# Mutations at the interface of a nanobody designed against an Mrr restriction system protein

The nanobody covered a largely helical surface of its target, an Mrr restriction system protein from Gammaproteobacteria. A tryptophan and its hydrophobic neighbours formed the centre of this site. A loop bearing leucine, proline and serine lay at one edge, and a lysine and an arginine made a basic patch at another.

Target sequence: MLPLLKFSADGKEHTMQEAREGLAEIMGLTQEDLEERLPSGRQSTFANRVAWAKVYLTQAGVLESPKRGKFHISDRGRKVLTEGPDRNTATLTTTIVY

Starting nanobody (VHH) sequence: QVQLVESGGGLVQPGGSLRLSCAASGFTFSDHDMTWVRQAPGKGPEWIAVIYDDGTILRTDSTKGRFTISRDNAKNTLYLQMTSLKPEDTALYYCAKLIMDDDASLYRGPGTQVTVSS

The two are predicted to dock like this:
Amino acid sequence: MLPLLKFSADGKEHTMQEAREGLAEIMGLTQEDLEERLPSGRQSTFANRVAWAKVYLTQAGVLESPKRGKFHISDRGRKVLTEGPDRNTATLTTTIVY
Amino acid sequence: QVQLVESGGGLVQPGGSLRLSCAASGFTFSDHDMTWVRQAPGKGPEWIAVIYDDGTILRTDSTKGRFTISRDNAKNTLYLQMTSLKPEDTALYYCAKLIMDDDASLYRGPGTQVTVSS
């Protein structure tokens, strides 16, 4: 299951900051979890994972991003949530945790 | 100025192997996640694998373990080792860098062509 896709289910346009905040709440992340950083020290582990999830879901056509910095669920994304993955979207459930 | 330059593509017979390289410059390579994406004619882009700055790898099921992503931070180079190549692997292969600003997007190189045909 892809939490970012579920977060987007309200059909509204969202920012990356809204997605990070919403997913942290949905997943019950502690302050320690949010403060965890990648080994380089450059970025939060959580923020990094959410960014890759957005890139992957957009590439699969289940999110759309008509304006830079904003995204929303697509019609294909709604089908994945209600009907489960089809042949073209099956990899969404096996590849990205967030 | 960020630059990514892919190489190593070409024509190969089914069952063959290729190693793609991506030379990176204009940023601190070791601090960034890197990915390979491919695009076949008439299709949308297909994500293959990502290697994080800590060396952690995620990959799609579509290549079923035939492709291995790796990086050499000392050489500022990303690699994709491809084996057991099939005609459906024919595509333009792009090296890309994750951009994490107020958006999340990819900066892609010009790509290297891989053609698998008997």
């Amino acid at each position: 299951m892809l939490p970012l896709l579920k977060f987007s289910a309200d059909g509204k346009e969202h920012t990356m900051q809204e997605a990070r905040e919403g997913l942290a709440e949905i997943m019950g992340l502690t302050q320690e979890d949010l403060e965890e950083r990648l080994p380089s020290g450059r970025q939060s582990t959580f923020a990094n994972r959410v960014a890759w999830a957005k890139v992957y879901l957009t590439q699969a056509g289940v999110l759309e991003s008509p304006k830079r910095g904003k995204f929303h669920i697509s019609d294909r994304g709604r089908k994945v949530l209600t009907e489960g993955p089809d042949r073209n979207t099956a990899t969404l459930t096996t590849t990205i945790v967030y | 100025q960020v630059q990514l330059v892919e190489s190593g593509g070409g024509l190969v017979q089914p069952g063959g192997s290729l190693r793609l390289s991506c030379a990176a410059s204009g940023f601190t390579f070791s601090d960034h996640d890197m990915t390979w994406v491919r695009q076949a004619p008439g299709k949308g882009p297909e994500w293959i694998a990502v290697i994080y700055d800590d060396g952690t790898i995620l990959r799609t099921d579509s290549t079923k373990g035939r492709f291995t992503i790796s990086r050499d931070n000392a050489k500022n180079t990303l690699y994709l080792q491809m084996t057991s190549l099939k005609p459906e692997d024919t595509a333009l292969y792009y090296c890309a860098k994750l951009i994490m600003d107020d958006d999340a997007s990819l900066y892609r190189g010009p790509g290297t062509q891989v053609t698998v045909s008997s």

All structures and binding changes reported here were predicted computationally, not observed in experiments. Residues are numbered sequentially along each chain, not by an antibody scheme, and belong to the binder unless marked as the target's.

In the starting model, D33, T35, V50, L98 and L106 surrounded target W52. CDR2 met the target loop from L38 to S40, while the CDR3 aspartates D101, D102 and D103 faced target K54 and R68. Each step was made on, and compared with, the parent sequence, meaning the best design up to that point.

## 1. T35->W and L98->S

With T35->W in CDR1 and L98->S in CDR3, the binder's predicted hold on the target was far looser. Both original residues had rested against target W52, and the variant could not be placed reliably on the target. A bulky indole at position 35 may have crowded the target's ring, while serine at 98 would have withdrawn hydrophobic cover. The two effects could not be separated, and neither mutation was kept.

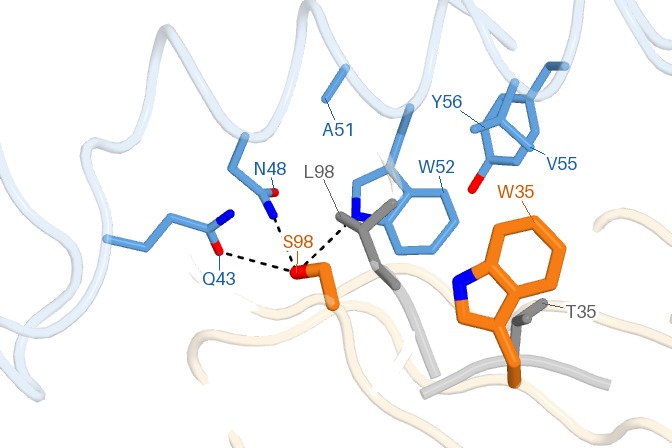
T35->W and L98->S near target A51, W52, V55 and Y56, with old side chains in gray, new ones in orange and target residues in blue. The close-ups each come from a single predicted structure, whose polar contacts are dashed; the text follows the consensus of the predictions, so the two can differ.

## 2. D53->T

When introduced into CDR2, D53->T had essentially no effect on predicted binding. The aspartate had touched target L38 and hydrogen-bonded to target S40, whereas threonine only grazed target L38 and P39. Some CDR3 contacts also shifted. The aspartate's hydrogen bond therefore appeared to contribute little, and the parent sequence was retained.

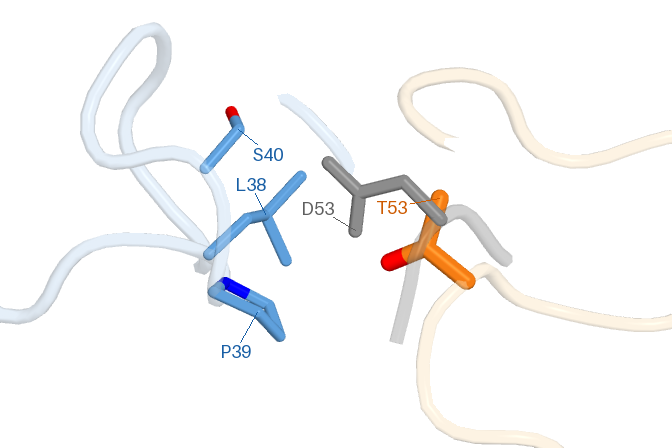
D53->T beside target L38, P39 and S40.

## 3. D102->V and L106->V

Predicted affinity declined with the CDR3 mutations D102->V and L106->V. In the parent sequence, D102 formed a salt bridge with target R68, and L106 lay against target W52 and V55. The variant gave no dependable model of the complex. Loss of the charge, the shorter reach of valine at 106, or both could have been responsible, and the pair was dropped.

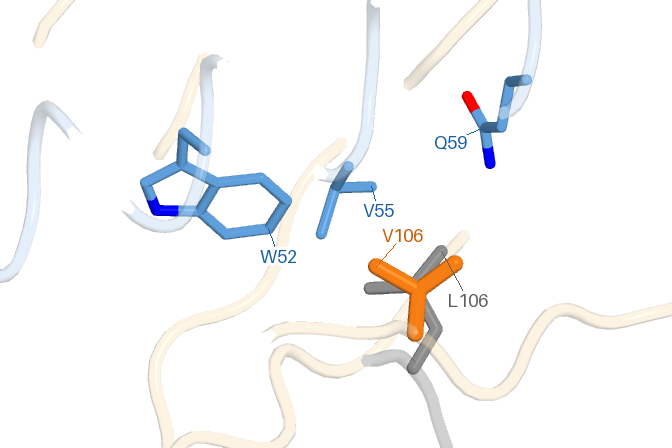
L106->V with target W52, V55 and Q59.

## 4. T35->R and D54->N

The variant carrying T35->R in CDR1 and D54->N in CDR2 was predicted to bind more weakly than the parent sequence. T35 had contacted target W52 and D54 target P39, but the variant's binding geometry was uncertain. A long, charged arginine plausibly fitted poorly beside the tryptophan, although a cost from the asparagine could not be excluded. Neither was carried forward.

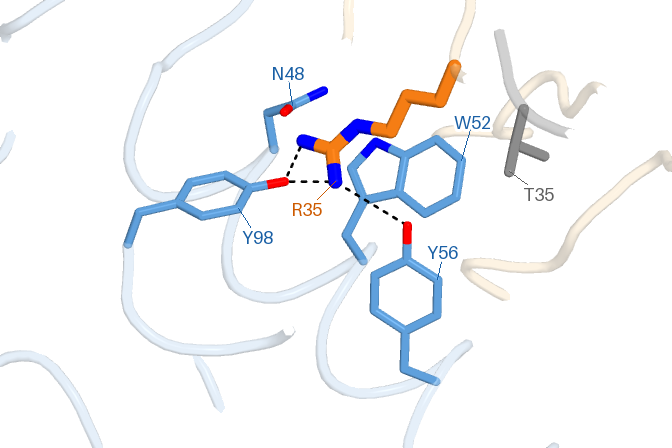
T35->R with target N48, W52, Y56 and Y98.

## 5. L58->H

The CDR2 mutation L58->H tightened the binder's modelled hold on the target. Leucine and histidine each made only glancing contact with target T95, so the contacts did not explain the gain. A more polar side chain may simply have suited the rim of the interface. This variant became the parent sequence.

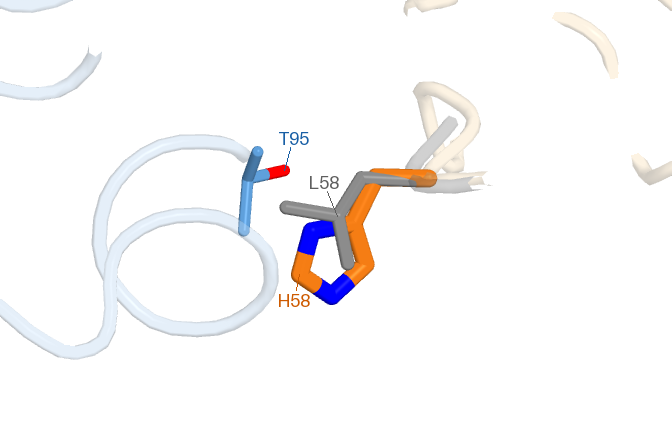
L58->H next to target T95.

## 6. D101->W and D103->H

Introduced together into CDR3, D101->W and D103->H severely impaired predicted binding. D101 had paired with target R68, while D103 had formed a salt bridge with target K54 and a hydrogen bond to the backbone of target G69. No reliable bound arrangement emerged for the variant. Exchanging both carboxylates for rings probably spoiled the charge match with the basic patch, though each mutation's share was unknown. Both were discarded.

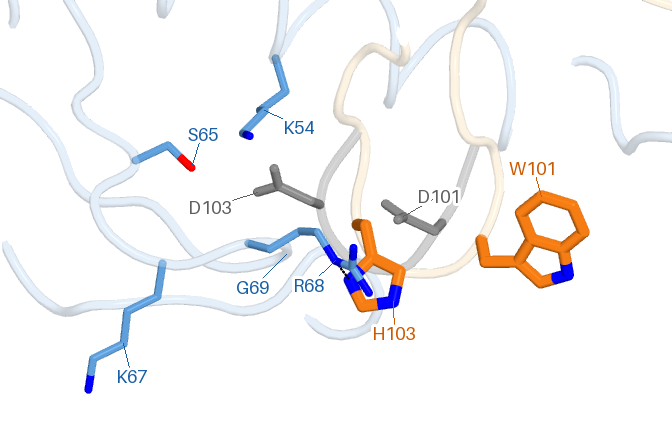
D101->W and D103->H with target K54, K67, R68 and G69.

## 7. D54->Q

Computed affinity fell below that of the parent sequence with D54->Q. Glutamine preserved the contact with target P39 and also reached target S40. Elsewhere, W47 gained a hydrogen bond to target Y56, but Y52 lost contact with target W52 and D103 no longer nestled against target G69. The longer side chain may have shifted the binder at the expense of other packing, and it was not kept.

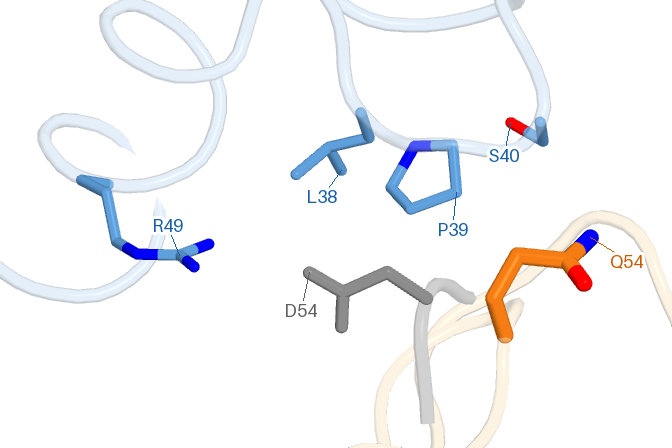
D54->Q with target L38, P39, S40 and R49.

## 8. D53->W

The D53->W variant was a weaker predicted binder than the parent sequence. Tryptophan lay across target L38 and P39 without the hydrogen bond to target S40. D31 moved from target R42 to target S40, losing a salt bridge, and W47 exchanged target T95 for target Q59, while D33 gained a salt bridge to target R49. Because threonine had given up the same hydrogen bond harmlessly, bulk and the accompanying rearrangement seemed the likelier cause. The mutation was rejected.

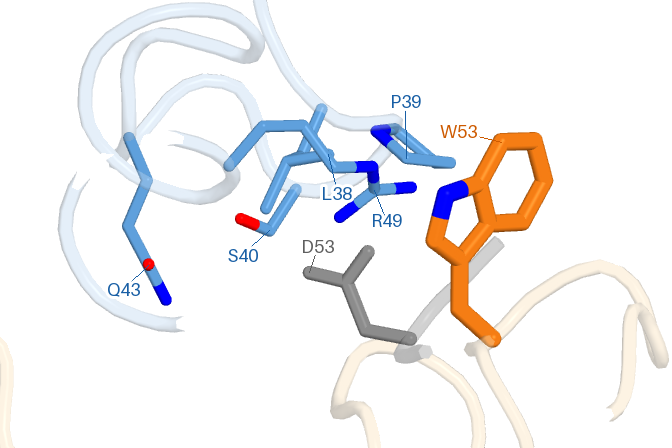
D53->W with target L38, P39, S40, Q43 and R49.

## 9. S105->R

With S105->R in CDR3, the predicted hold on the target became tighter. Serine had only brushed target V55, and arginine sat close to target R68, a pairing of like charges that would ordinarily be unfavourable. The local contacts thus offered no explanation. The benefit may have been indirect, as D33 gained a hydrogen bond to target Q43 and framework residue V37 met target Q59. R105 joined H58 in the parent sequence.

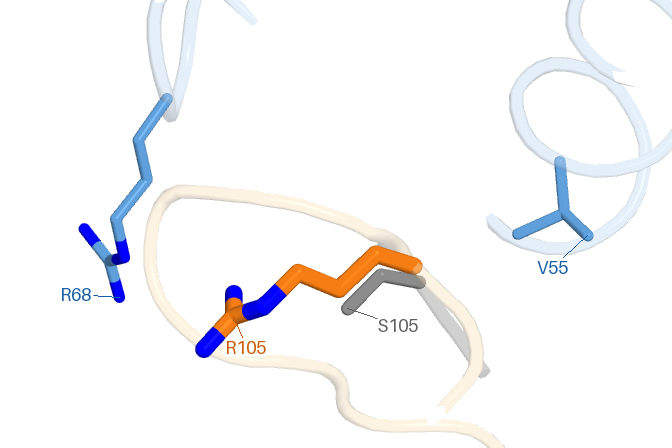
S105->R with target V55 and R68.

## 10. A104->S

When introduced into CDR3, A104->S greatly impaired modelled binding. Serine touched target M16 and A51 as alanine had, but its backbone no longer hydrogen-bonded to target K54. That bond passed to D103, which also took over the salt bridge to target R68 from D102. These exchanges seemed modest for so large a loss, suggesting that a hydroxyl was costly in this snug, nonpolar spot. Alanine was retained.

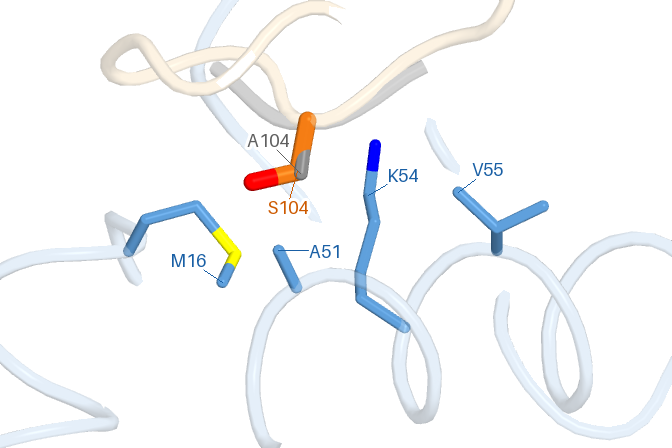
A104->S with target M16, A51, K54 and V55.

## 11. T35->D

Predicted affinity dropped steeply with T35->D alone. Threonine had sat against target W52, and the aspartate variant had no trustworthy placement on the target. Burying a carboxylate against an aromatic ring would be expected to carry a desolvation penalty. Consistent with steps 1 and 4, the position appeared to need a small, uncharged residue, and T35 stayed.

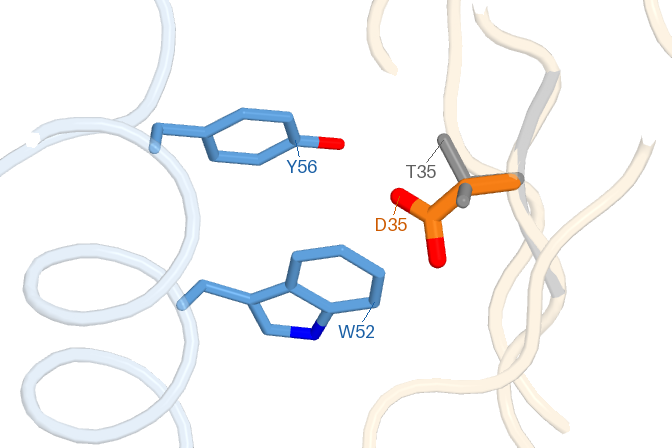
T35->D with target W52 and Y56, the variant superimposed on the earlier design's pose.

## 12. L98->I

The L98->I variant was predicted to be a far weaker binder than the parent sequence. Leucine had contacted target W52, and isoleucine touched target A51 and V55 as well. However, M100 lost target A47, R105 approached the like-charged target K54, and the salt bridge to target R68 moved from D102 to D103. Branching nearer the backbone may have distorted CDR3, outweighing the added local contact. Leucine was kept.

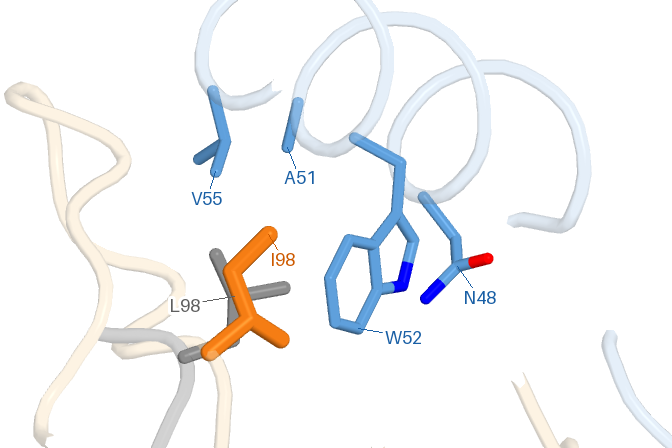
L98->I with target N48, A51, W52 and V55.

## 13. D53->S

D53->S left the computed hold on the target about as tight as before. In this parent sequence, the aspartate hydrogen-bonded to target S40 and Q43. Serine scarcely reached target P39, and D33 also lost its bond to target Q43. As in step 2, a small polar residue sufficed, perhaps because water could replace these peripheral bonds. The parent sequence was unchanged.

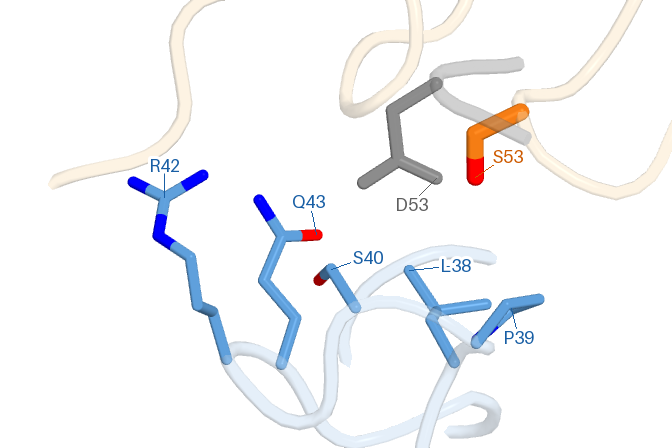
D53->S with target L38, P39, S40, R42 and Q43.

## 14. D53->E and D54->G

Introduced together into CDR2, D53->E and D54->G improved predicted binding. Glutamate lay along target L38 and P39 and hydrogen-bonded to both the side chain and backbone of target S40. Glycine kept only a faint contact with target P39. D31 gained contact with target S40, while positions 33 and 53 lost their bonds to target Q43. The longer carboxylate may have fitted the loop better, with glycine supplying room or flexibility, but neither mutation was tested alone. Both entered the parent sequence.

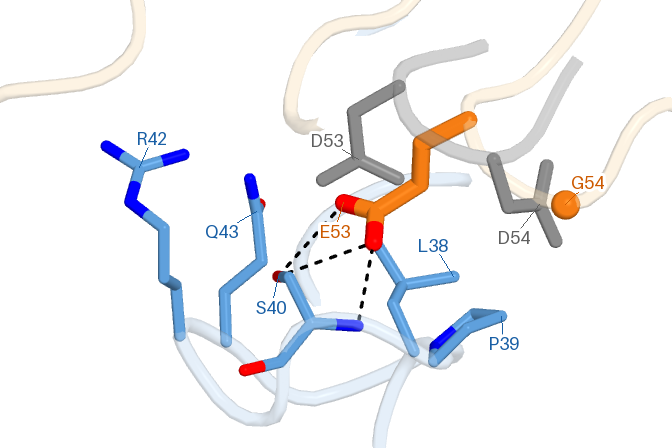
D53->E and D54->G with target L38, P39, S40, R42 and Q43.

## 15. S30->K

Predicted affinity showed no clear departure from the parent sequence with S30->K in CDR1. Neither serine nor lysine engaged the target consistently, which probably explained the tolerance, although nearby H32 gained contact with target R42. The mutation was not adopted.

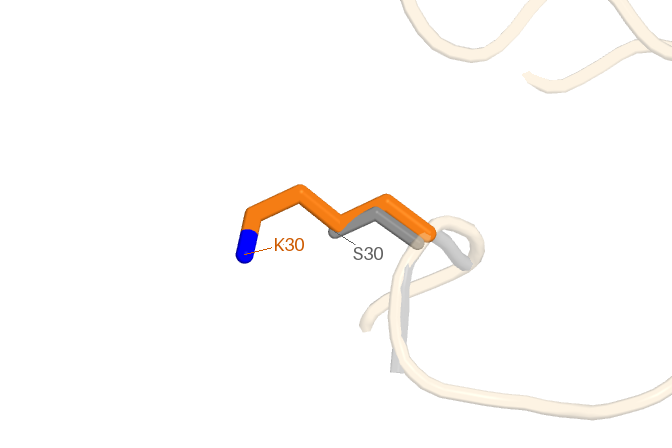
S30->K, with no target residue near enough to be drawn.

## 16. T56->N and D101->T

The variant with T56->N in CDR2 and D101->T in CDR3 was computed to bind more weakly than the parent sequence. Position 56 made no lasting contact in either form. T101 gave up the salt bridge to target R68 and settled against target A47 and A51, while M100 lost its contacts with target A47, N48 and A51. New bonds from D102 to target R20 and from the D103 backbone to target K54 apparently did not compensate. These shifts centred on CDR3, but neither mutation was isolated, and both were dropped.

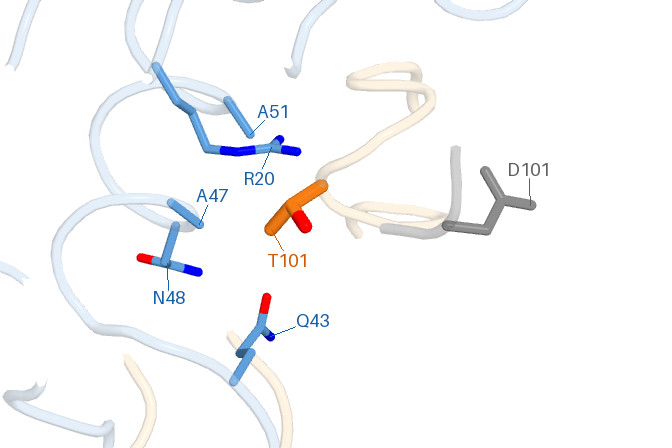
D101->T with target R20, Q43, A47, N48 and A51, the previous binder superimposed on the new pose.

## The resulting design

The best design came from step 14 and carried L58->H, S105->R, D53->E and D54->G. It was predicted to bind far better than the starting nanobody, with moderate confidence in the modelled interface.

Final sequence: QVQLVESGGGLVQPGGSLRLSCAASGFTFSDHDMTWVRQAPGKGPEWIAVIYEGGTIHRTDSTKGRFTISRDNAKNTLYLQMTSLKPEDTALYYCAKLIMDDDARLYRGPGTQVTVSS

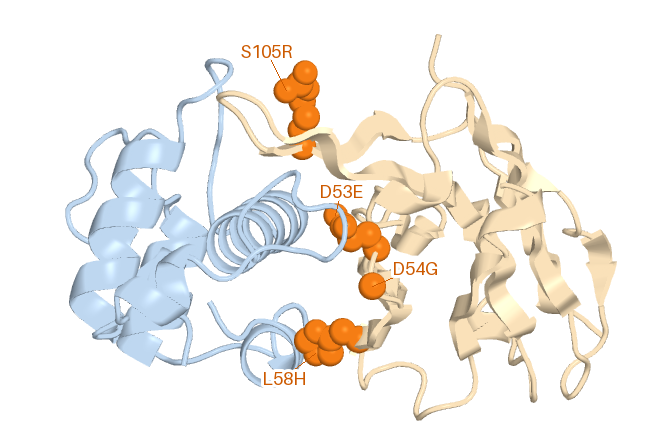
The whole final complex, with the target in pale blue, the binder in pale orange and side chains that differ from the start as orange spheres.

## What the predictions favoured against this target

At the centre, the predictions favoured a close fit around target W52, with small, neutral threonine at binder position 35 and leucine at 98 and, less certainly, 106. Alanine suited position 104, against target M16 and A51. Even the conservative L98->I and A104->S carried large predicted penalties. D33, W47, V50, Y52 and M100 also lined the interface but were never varied.

At the basic patch formed by target K54 and R68, the predictions favoured aspartates at binder positions 101 to 103, although this evidence came entirely from paired mutations. Beside the target loop from L38 to S40, they preferred glutamate at 53 combined with glycine at 54, and tolerated small polar residues at 53. Histidine at 58 and arginine at 105 each helped predicted binding without a clear local reason.

The changes to avoid were charge and probably bulk at 35, β-branching at 98, a hydroxyl at 104, loss of the CDR3 carboxylates, tryptophan at 53 and glutamine at 54. A side chain that touched more of the target did not necessarily improve predicted binding when contacts elsewhere were disturbed.